# Tuning an antibody Fv against a bacterial ubiquitin-like domain-containing protein

The target is a bacterial ubiquitin-like domain-containing protein.

Target sequence: MDNPNKPHRSLKVIVIYPPAANPFQDEIVSREETVGALKKRVLVAFGLTEGPQPDGSTTTYTLHHGKDELTDPSQSLGAIAGDKPVLQLKLAQQVTQGDGR

Starting Fv, numbered sequentially along each chain: VH: QVQLVQSGAEVKKPGSSVKVSCRASGGTFGSYSVSWVRQAPGQGLEWMGGIITIDGYTHYAQKFQGRVTITADASTSTAYMELSSLRSEDTAVYYCARIGYQRIGGQYTFKNAFGYWGQGTLVTVSS VL: AIRMTQSPSSVSASVGDRVTITCRASQSILTILAWYQQKPGKAPKLLIYSASSLLSGVPSRFSGSGSGTDFTLTISSLQPEDFATYYCQQDFSSPYTFGPGTKVDIK

Predicted complex (target, then binder):
Amino acid sequence: MDNPNKPHRSLKVIVIYPPAANPFQDEIVSREETVGALKKRVLVAFGLTEGPQPDGSTTTYTLHHGKDELTDPSQSLGAIAGDKPVLQLKLAQQVTQGDGR
Amino acid sequence: QVQLVQSGAEVKKPGSSVKVSCRASGGTFGSYSVSWVRQAPGQGLEWMGGIITIDGYTHYAQKFQGRVTITADASTSTAYMELSSLRSEDTAVYYCARIGYQRIGGQYTFKNAFGYWGQGTLVTVSS
Amino acid sequence: AIRMTQSPSSVSASVGDRVTITCRASQSILTILAWYQQKPGKAPKLLIYSASSLLSGVPSRFSGSGSGTDFTLTISSLQPEDFATYYCQQDFSSPYTFGPGTKVDIK
Repeated sequence: MDNPNKPHRSLKVIVIYPPAANPFQDEIVSREETVGALKKRVLVAFGLTEGPQPDGSTTTYTLHHGKDELTDPSQSLGAIAGDKPVLQLKLAQQVTQGDGR
Repeated sequence: QVQLVQSGAEVKKPGSSVKVSCRASGGTFGSYSVSWVRQAPGQGLEWMGGIITIDGYTHYAQKFQGRVTITADASTSTAYMELSSLRSEDTAVYYCARIGYQRIGGQYTFKNAFGYWGQGTLVTVSS
Repeated sequence: AIRMTQSPSSVSASVGDRVTITCRASQSILTILAWYQQKPGKAPKLLIYSASSLLSGVPSRFSGSGSGTDFTLTISSLQPEDFATYYCQQDFSSPYTFGPGTKVDIK
């Protein structure tokens, strides 16, 4: 599917968040986009916010590629995808209890 | 509400080219993709290629690589598909289609299936 | 490219019948599958996206299911206006291929 006018091989990103009815999809992502930048866009798309909750707990979210958590927010998506044209990720909610719970 | 309006029917000779236009109204032109799909008489739907309008990225089905060129003009909210070296088997209705979306929170780059279709442009290639 | 197949190629049914159409992908496309209805002389219309999500304004007698490689469109009680050809399409990876279509005829 090579196109001589295409400046760079594109990356399609799919992020599954099981509570959501539909996955996040972006057909064209720069392979240089970082995990951190993607996470911000994905949270906005799902209407999710991180931080303290009224019950004293804290909610955060993590991105996963297969079984591996993506822990480096500066890592590029291209490095994770390798030669693949589609990158499938999962978004998971993490809840930590407040002190004394 | 997005509406897609295509240019009128064309009759072409083999070996020539055709350029079909697709003008969008409603919504922002630079925030979506436009695809081109054709349907020969009595046949199914065949995806040809598409363009992401914000950065001009194009992608094509291998069958049409080298013969199809898809472009967009943001100033007129219009996408174009040009097919060269026409043959009688290129006789078809050519549709433009825009990916629809659904809202999940603040949706910016979500793209869902083709929810918006032009009316179709019949291109007849006769010798 | 991901090859899409549909079954049956055509079906004749009576008003009120339950009609089931299947679509298969040559590799996993997760749930990134759409269903379209096309009547003669008209552009296709999107019915279902993401395998099971019904587009606003589509009658509730239409439903979709499946994930991975196997997908189903069901019309629970066929109506005269449902005479059409139905196409599946994967929107997982370019080129975004369509199935060959299933023609539904009303007896």

All structures and the effects of every replacement are computed predictions, not measurements.

## Round 1

VL I32V shortens a side chain in CDR-L1, and VL S93L makes CDR-L3 more hydrophobic. The starting Fv has no reliable pose, so the old residues' contacts are unknown. The variant ranks worse and is discarded. Its own placement is uncertain too, leaving no structural explanation.

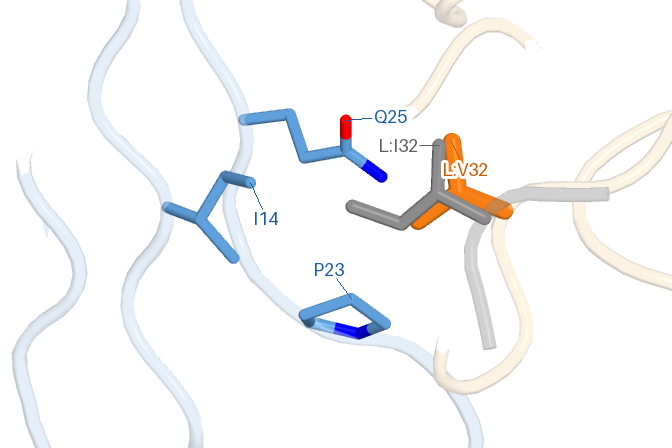
VL I32V near target Ile14, Pro23 and Gln25, with the old side chain gray, the new one orange and target residues blue. Each close-up shows one of several predicted models, with close polar atoms joined by dashes; some don't hold up in repeat predictions, and the text doesn't count them.

## Round 2

VH Y57I removes an aromatic ring from CDR-H2, while VL F92W enlarges one in CDR-L3. Neither old residue has known contacts. The result is a predicted loss, again without a dependable pose, and the starting Fv remains the parent sequence.

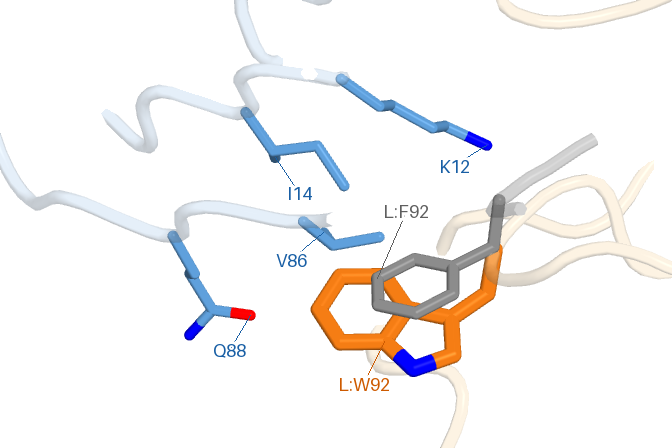
VL F92W near target Lys12, Ile14, Val86 and Gln88.

## Round 3

VH Y101R and VH N112T alter two CDR-H3 residues whose contacts are likewise unknown. This pair ranks better and becomes the parent sequence. A pose now emerges, yet neither Arg101 nor Thr112 consistently touches the target. The benefit may be indirect, perhaps through the shape of the loop.

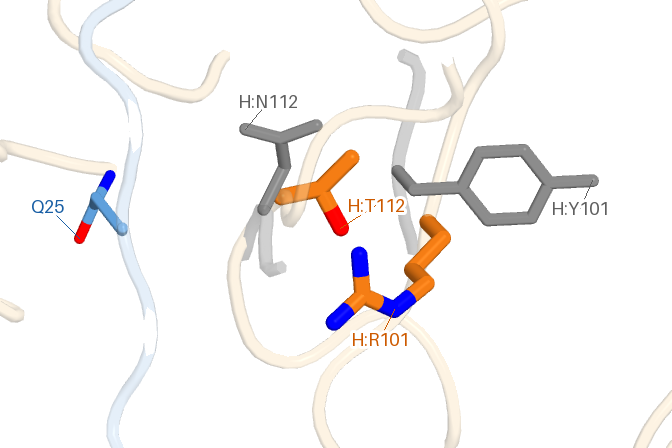
VH N112T and Y101R with target Gln25.

## Round 4

VL F92M replaces a ring resting against target Ile14 and Val86, and VL Y96H replaces one that grazes target Lys12 and Glu27. The variant ranks worse and is dropped. With the pose uncertain again, poorer hydrophobic packing is only a possible reason.

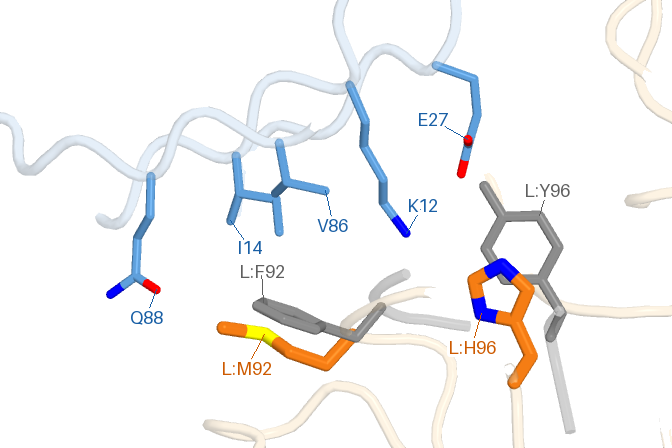
VL F92M and Y96H among target Lys12, Ile14, Glu27, Val86 and Gln88.

## Round 5

VH Y108S shrinks a CDR-H3 residue lying against target Ala45, and VL F92I alters the contact with target Ile14 and Val86. The ranking is essentially unchanged, so the parent sequence stays.

Ser108 still meets Ala45, suggesting that the ring is dispensable. Ile92 keeps the Ile14 contact and hydrogen-bonds to target Lys12 through its backbone.

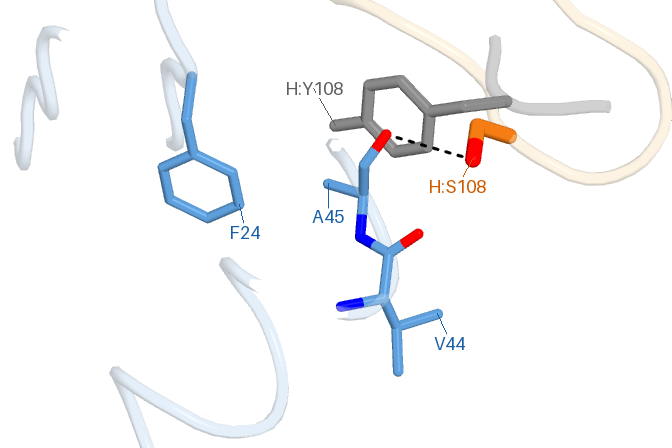
VH Y108S beside target Phe24, Val44 and Ala45.

## Round 6

VH Y57F removes the hydroxyl from a tyrosine lying against target Arg9. VL F92G strips away the side chain covering target Ile14 and Val86. A large predicted loss follows, and both are discarded. No reliable pose remains. Glycine's lack of packing and added flexibility may be responsible, but so may the missing hydroxyl.

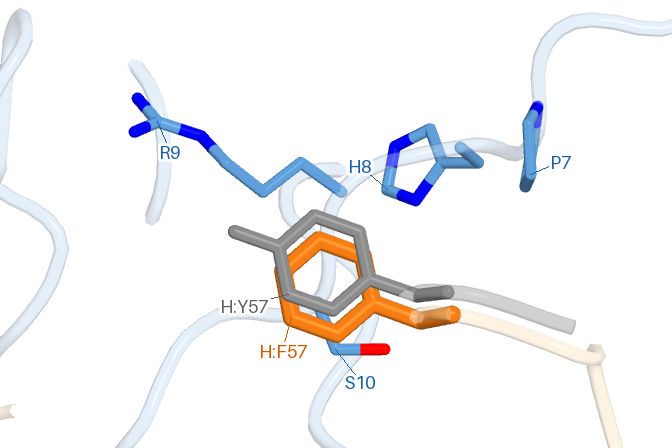
VH Y57F laid onto the parent pose, beside target Pro7, His8, Arg9 and Ser10.

## Round 7

VH S33Q lengthens a CDR-H1 residue that brushes target Glu27, while VL F92L again changes the partner of target Ile14 and Val86. The variant ranks level with the parent sequence, which is retained.

Gln33 also only brushes Glu27. Leu92 loses the packing but gains a backbone hydrogen bond to target Lys12, which may compensate.

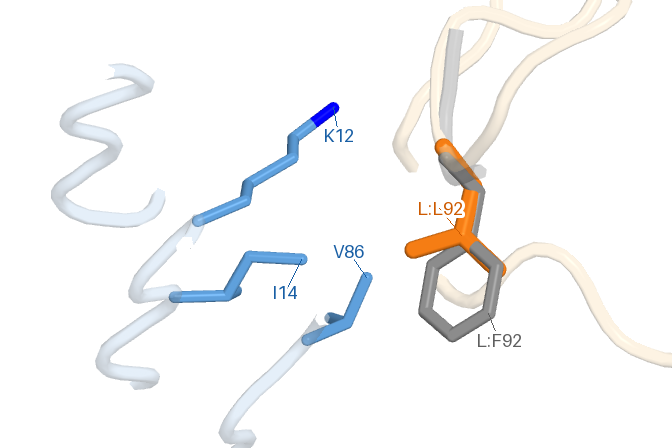
VL F92L near target Lys12, Ile14 and Val86.

## Round 8

VH G56R adds a long, charged side chain at a CDR-H2 position with no consistent target contact. VL Y96L removes the ring at the edge of target Lys12 and Glu27. The pair ranks worse and is set aside. Its pose is unreliable, so contacts cannot explain the loss.

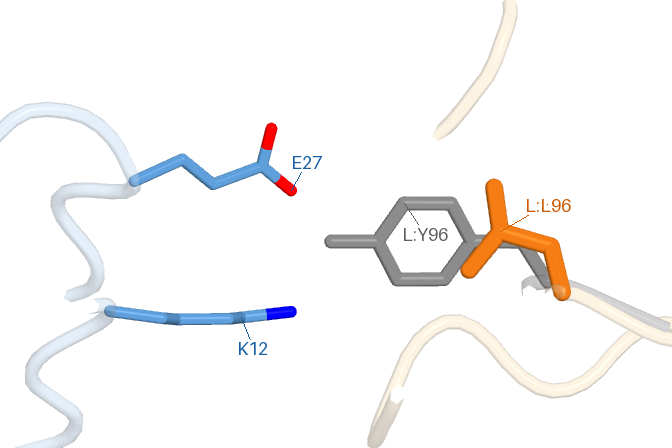
VL Y96L laid onto the parent pose, near target Lys12 and Glu27.

## Round 9

VH I52V trims a CDR-H2 residue touching target Ile28, and VH Y108G removes the side chain lying against target Ala45. The predicted gain is large, and both enter the parent sequence.

Val52 now meets target Ser10 as well as Ile28, and Gly108 makes backbone hydrogen bonds with the backbone of target Val44 and Ala45. VH Ile99, Gln107 and Phe110 gain packing against target Glu27, Phe46 and Ala45, respectively. VL Asp91 no longer sits close to the like-charged Glu27. Glycine plausibly lets CDR-H3 settle against the helix, though Val52 may share the credit.

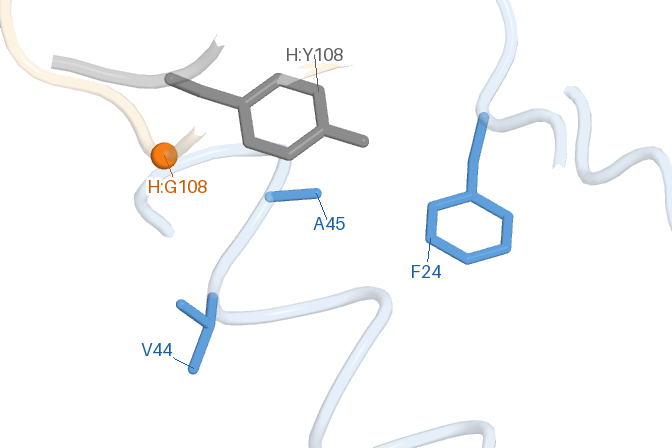
VH Y108G beside target Phe24, Val44 and Ala45.

## Round 10

VH T58P changes a CDR-H2 residue without lasting target contact. VH G108P changes the glycine bonded to target Val44 and Ala45. This variant ranks far worse and is dropped.

Pro58 stays clear of the target. Pro108 touches Val44, but the backbone bonds vanish, as does the packing by VH Ile99 and Gln107. Proline is rigid and has no backbone NH to donate, which likely suits this site poorly.

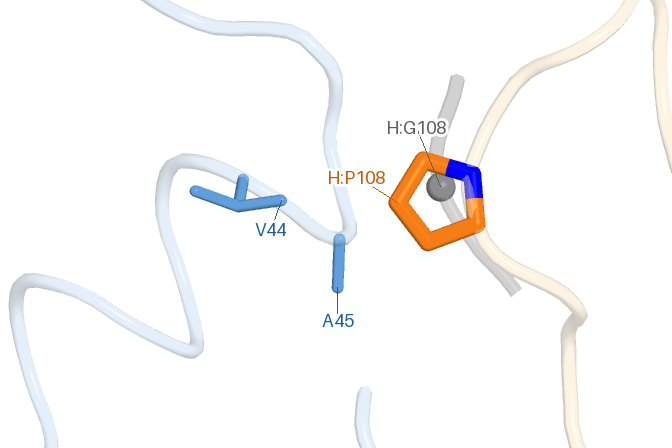
VH G108P beside target Val44 and Ala45.

## Round 11

VH S31R extends a CDR-H1 residue that skims target Ile28, and VH Y57T removes the ring against target Arg9. The outcome is a predicted loss, so neither is kept.

Arg31 packs against Ile28 and hydrogen-bonds to its backbone, while Thr57 only grazes target Lys6 and Ser10. VH Ile99 and Gln107 lose their packing, and Gly108 loses its bond to target Ala45. The new contacts apparently cannot make up for these.

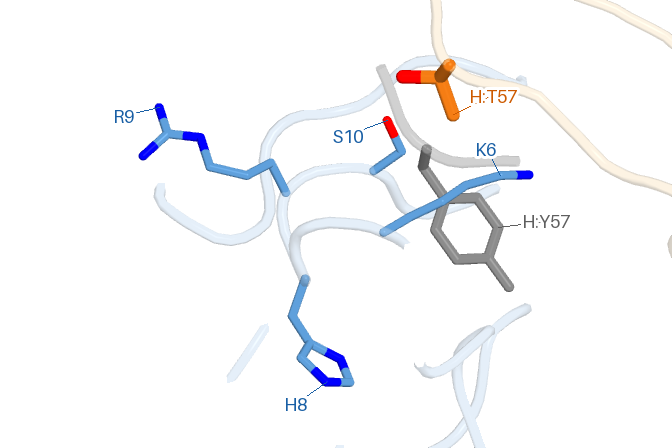
VH Y57T near target Lys6, His8, Arg9 and Ser10.

## Round 12

VH Y57T again removes the ring against target Arg9, now with VH I104L at a CDR-H3 residue that lightly touches target Asn22. The pair ranks far worse, and the parent sequence stands.

Leu104 fits closer to Asn22, but Thr57 hardly reaches target Arg9 and Ser10. The same CDR-H3 contacts disappear as in round 11, suggesting that Tyr57 helps seat the whole VH domain.

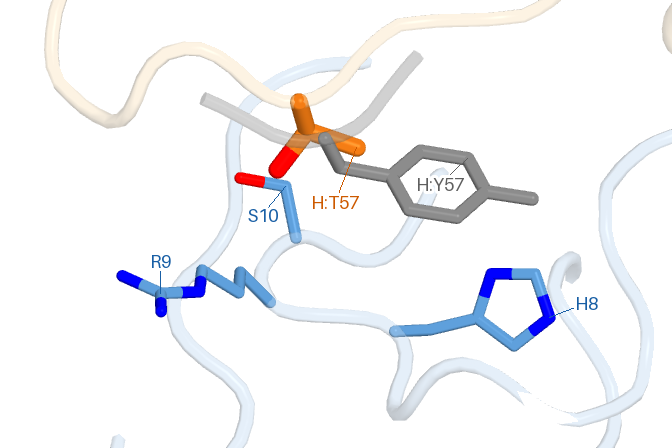
VH Y57T near target His8, Arg9 and Ser10.

## Round 13

VH I99G removes the CDR-H3 side chain resting on target Glu27. VL T31N changes a CDR-L1 residue that brushes target Pro23. The variant ranks worse and is discarded.

Asn31 hydrogen-bonds to the backbone of target Ala21, but Gly99 loses touch with the target. VH Lys111 also loses its salt bridge to target Asp26, and VH Gln107 its contact with target Phe46. Ile99 may brace the loop for these interactions.

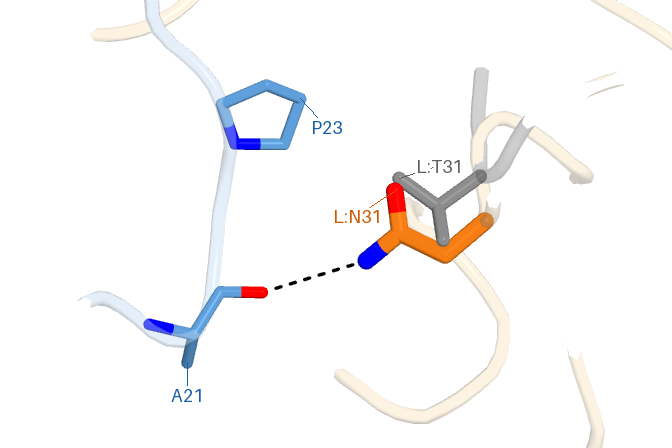
VL T31N beside target Ala21 and Pro23.

## Round 14

VH Y57R replaces the ring against target Arg9, and VL S53Y replaces a CDR-L2 serine hydrogen-bonded to target Asn22. The predicted loss is large, and neither carries forward. The pose becomes uncertain. Repulsion between the arginines and crowding near Asn22 are both possible causes.

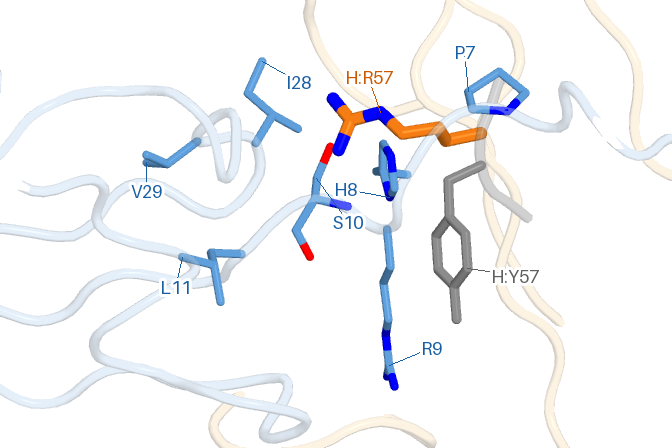
VH Y57R laid onto the parent pose, near target Pro7 through Leu11, Ile28 and Val29.

## Round 15

VL S93D and VL S94Y change neighboring CDR-L3 serines. Ser93 skims target Pro85 and Val86, while Ser94 has no consistent contact. Together the replacements rank far better and form the new parent sequence.

Asp93 only grazes Val86, whereas Tyr94 packs against target Lys12, Pro85 and Val86. VL Tyr96 gains a hydrogen bond to Lys12, and VL Leu30 and VH Tyr57 gain packing on target Ile16 and Ser10, respectively. A broad ring suits the nonpolar surface of proline, valine and the lysine stem, so Tyr94 is the likelier contributor, though it is not tested alone.

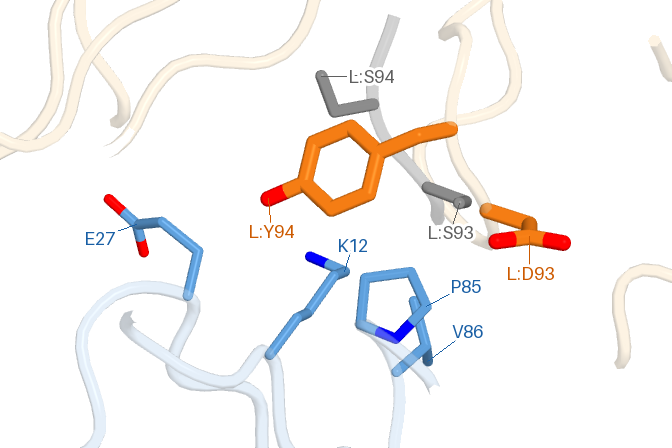
VL S94Y and S93D near target Lys12, Glu27, Pro85 and Val86.

## Round 16

VH S31R and VL T31N replace residues that lightly touch target Ile28 and Pro23, respectively. The combination ranks worse and is not kept.

Arg31 packs against Ile28 and hydrogen-bonds to target Ser10, and Asn31 bonds to the backbone of target Ala21. However, VH Ile99 loses its contact with target Glu27. Added bonds at the rim may disturb the central fit.

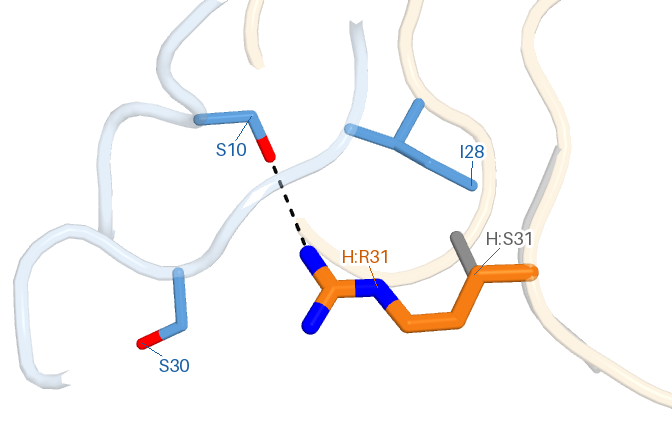
VH S31R near target Ser10, Ile28 and Ser30.

## Round 17

VH Q107N shortens the CDR-H3 side chain lying against target Phe46, and VL T31N again changes the residue skimming target Pro23. A large predicted loss leaves the parent sequence in place.

Asn31 makes its usual bond to target Ala21, but Asn107 no longer holds contact with the target. Glutamine's extra methylene probably supplies the reach to Phe46, although Asn31 may add to the loss.

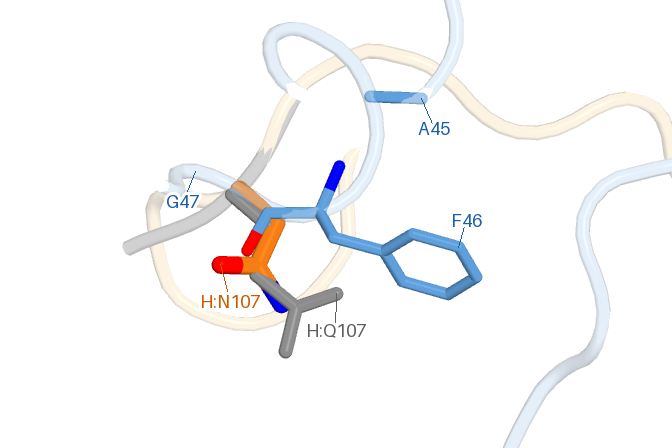
VH Q107N near target Ala45, Phe46 and Gly47.

## Round 18

VH Y32S removes a CDR-H1 ring that grazes target Ile28. VH V52I restores the original residue where valine meets target Ser10 and Ile28. The variant ranks worse and is dropped.

Ser32 still grazes Ile28, and Ile52 packs against Ile28 alone. VH Tyr57 loses target Ser10, and VH Ile99 loses target Glu27. The smaller valine may allow closer seating, or Tyr32 may support the neighboring loops.

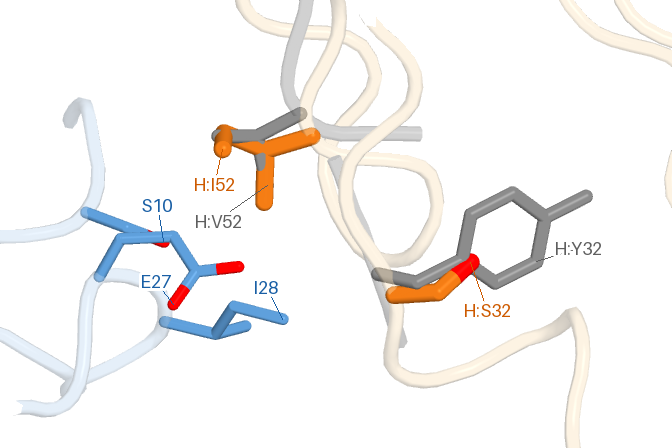
VH V52I and Y32S near target Ser10, Glu27 and Ile28.

## What this target wants from a binder

The best design comes from round 15. It carries VH I52V, Y101R, Y108G and N112T with VL S93D and S94Y, ranks far better than the start, and has a confidently predicted interface.

Final sequence: VH: QVQLVQSGAEVKKPGSSVKVSCRASGGTFGSYSVSWVRQAPGQGLEWMGGIVTIDGYTHYAQKFQGRVTITADASTSTAYMELSSLRSEDTAVYYCARIGRQRIGGQGTFKTAFGYWGQGTLVTVSS VL: AIRMTQSPSSVSASVGDRVTITCRASQSILTILAWYQQKPGKAPKLLIYSASSLLSGVPSRFSGSGSGTDFTLTISSLQPEDFATYYCQQDFDYPYTFGPGTKVDIK

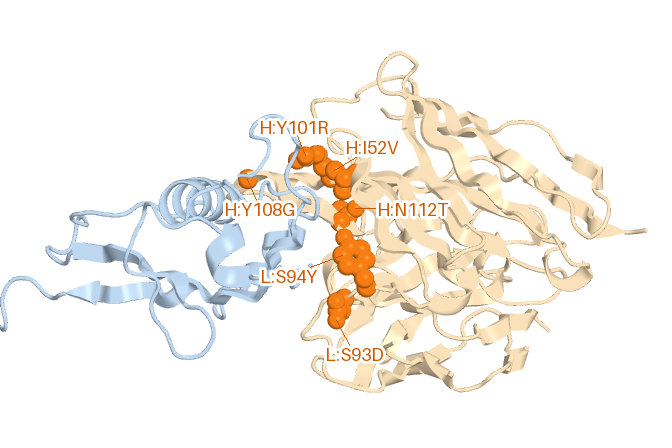
The final complex, with the target pale blue, the Fv pale orange and side chains that differ from the start as orange spheres.

The predictions favor a CDR-H3 that lies close to the target's helix. VH Gly108 bonds to the Ala45 backbone, Gln107 reaches Phe46, and aromatic Phe110 spans Asn22, Pro23, Ala45 and Phe46. At the acidic Asp26 and Glu27, VH Lys111 supplies positive charge, while Ile99 packs against Glu27 and Ser33 hydrogen-bonds to it. In CDR-H2, compact Val52, hydrogen-bonding Asp55 and aromatic Tyr57 together engage target Arg9, Ser10 and Ile28.

On VL, the favored side chains are largely hydrophobic or aromatic. Leu30, Ile32 and Phe92 cover the strand surface around target Ile14 and Ile16, and Tyr94 covers Lys12, Pro85 and Val86. Tyr96 and the Asp91 backbone hydrogen-bond to Lys12, and small, polar Ser53 bonds to target Asn22.

Because replacements come in pairs, individual effects remain inferences. The predictions disfavor variants that replace VH Tyr57, shorten VH Ile99 or Gln107, or put proline at VH 108 or glycine at VL 92. Variants with VH Arg31 or VL Asn31 also rank worse despite new hydrogen bonds, so added contacts appear most useful when the central ones survive.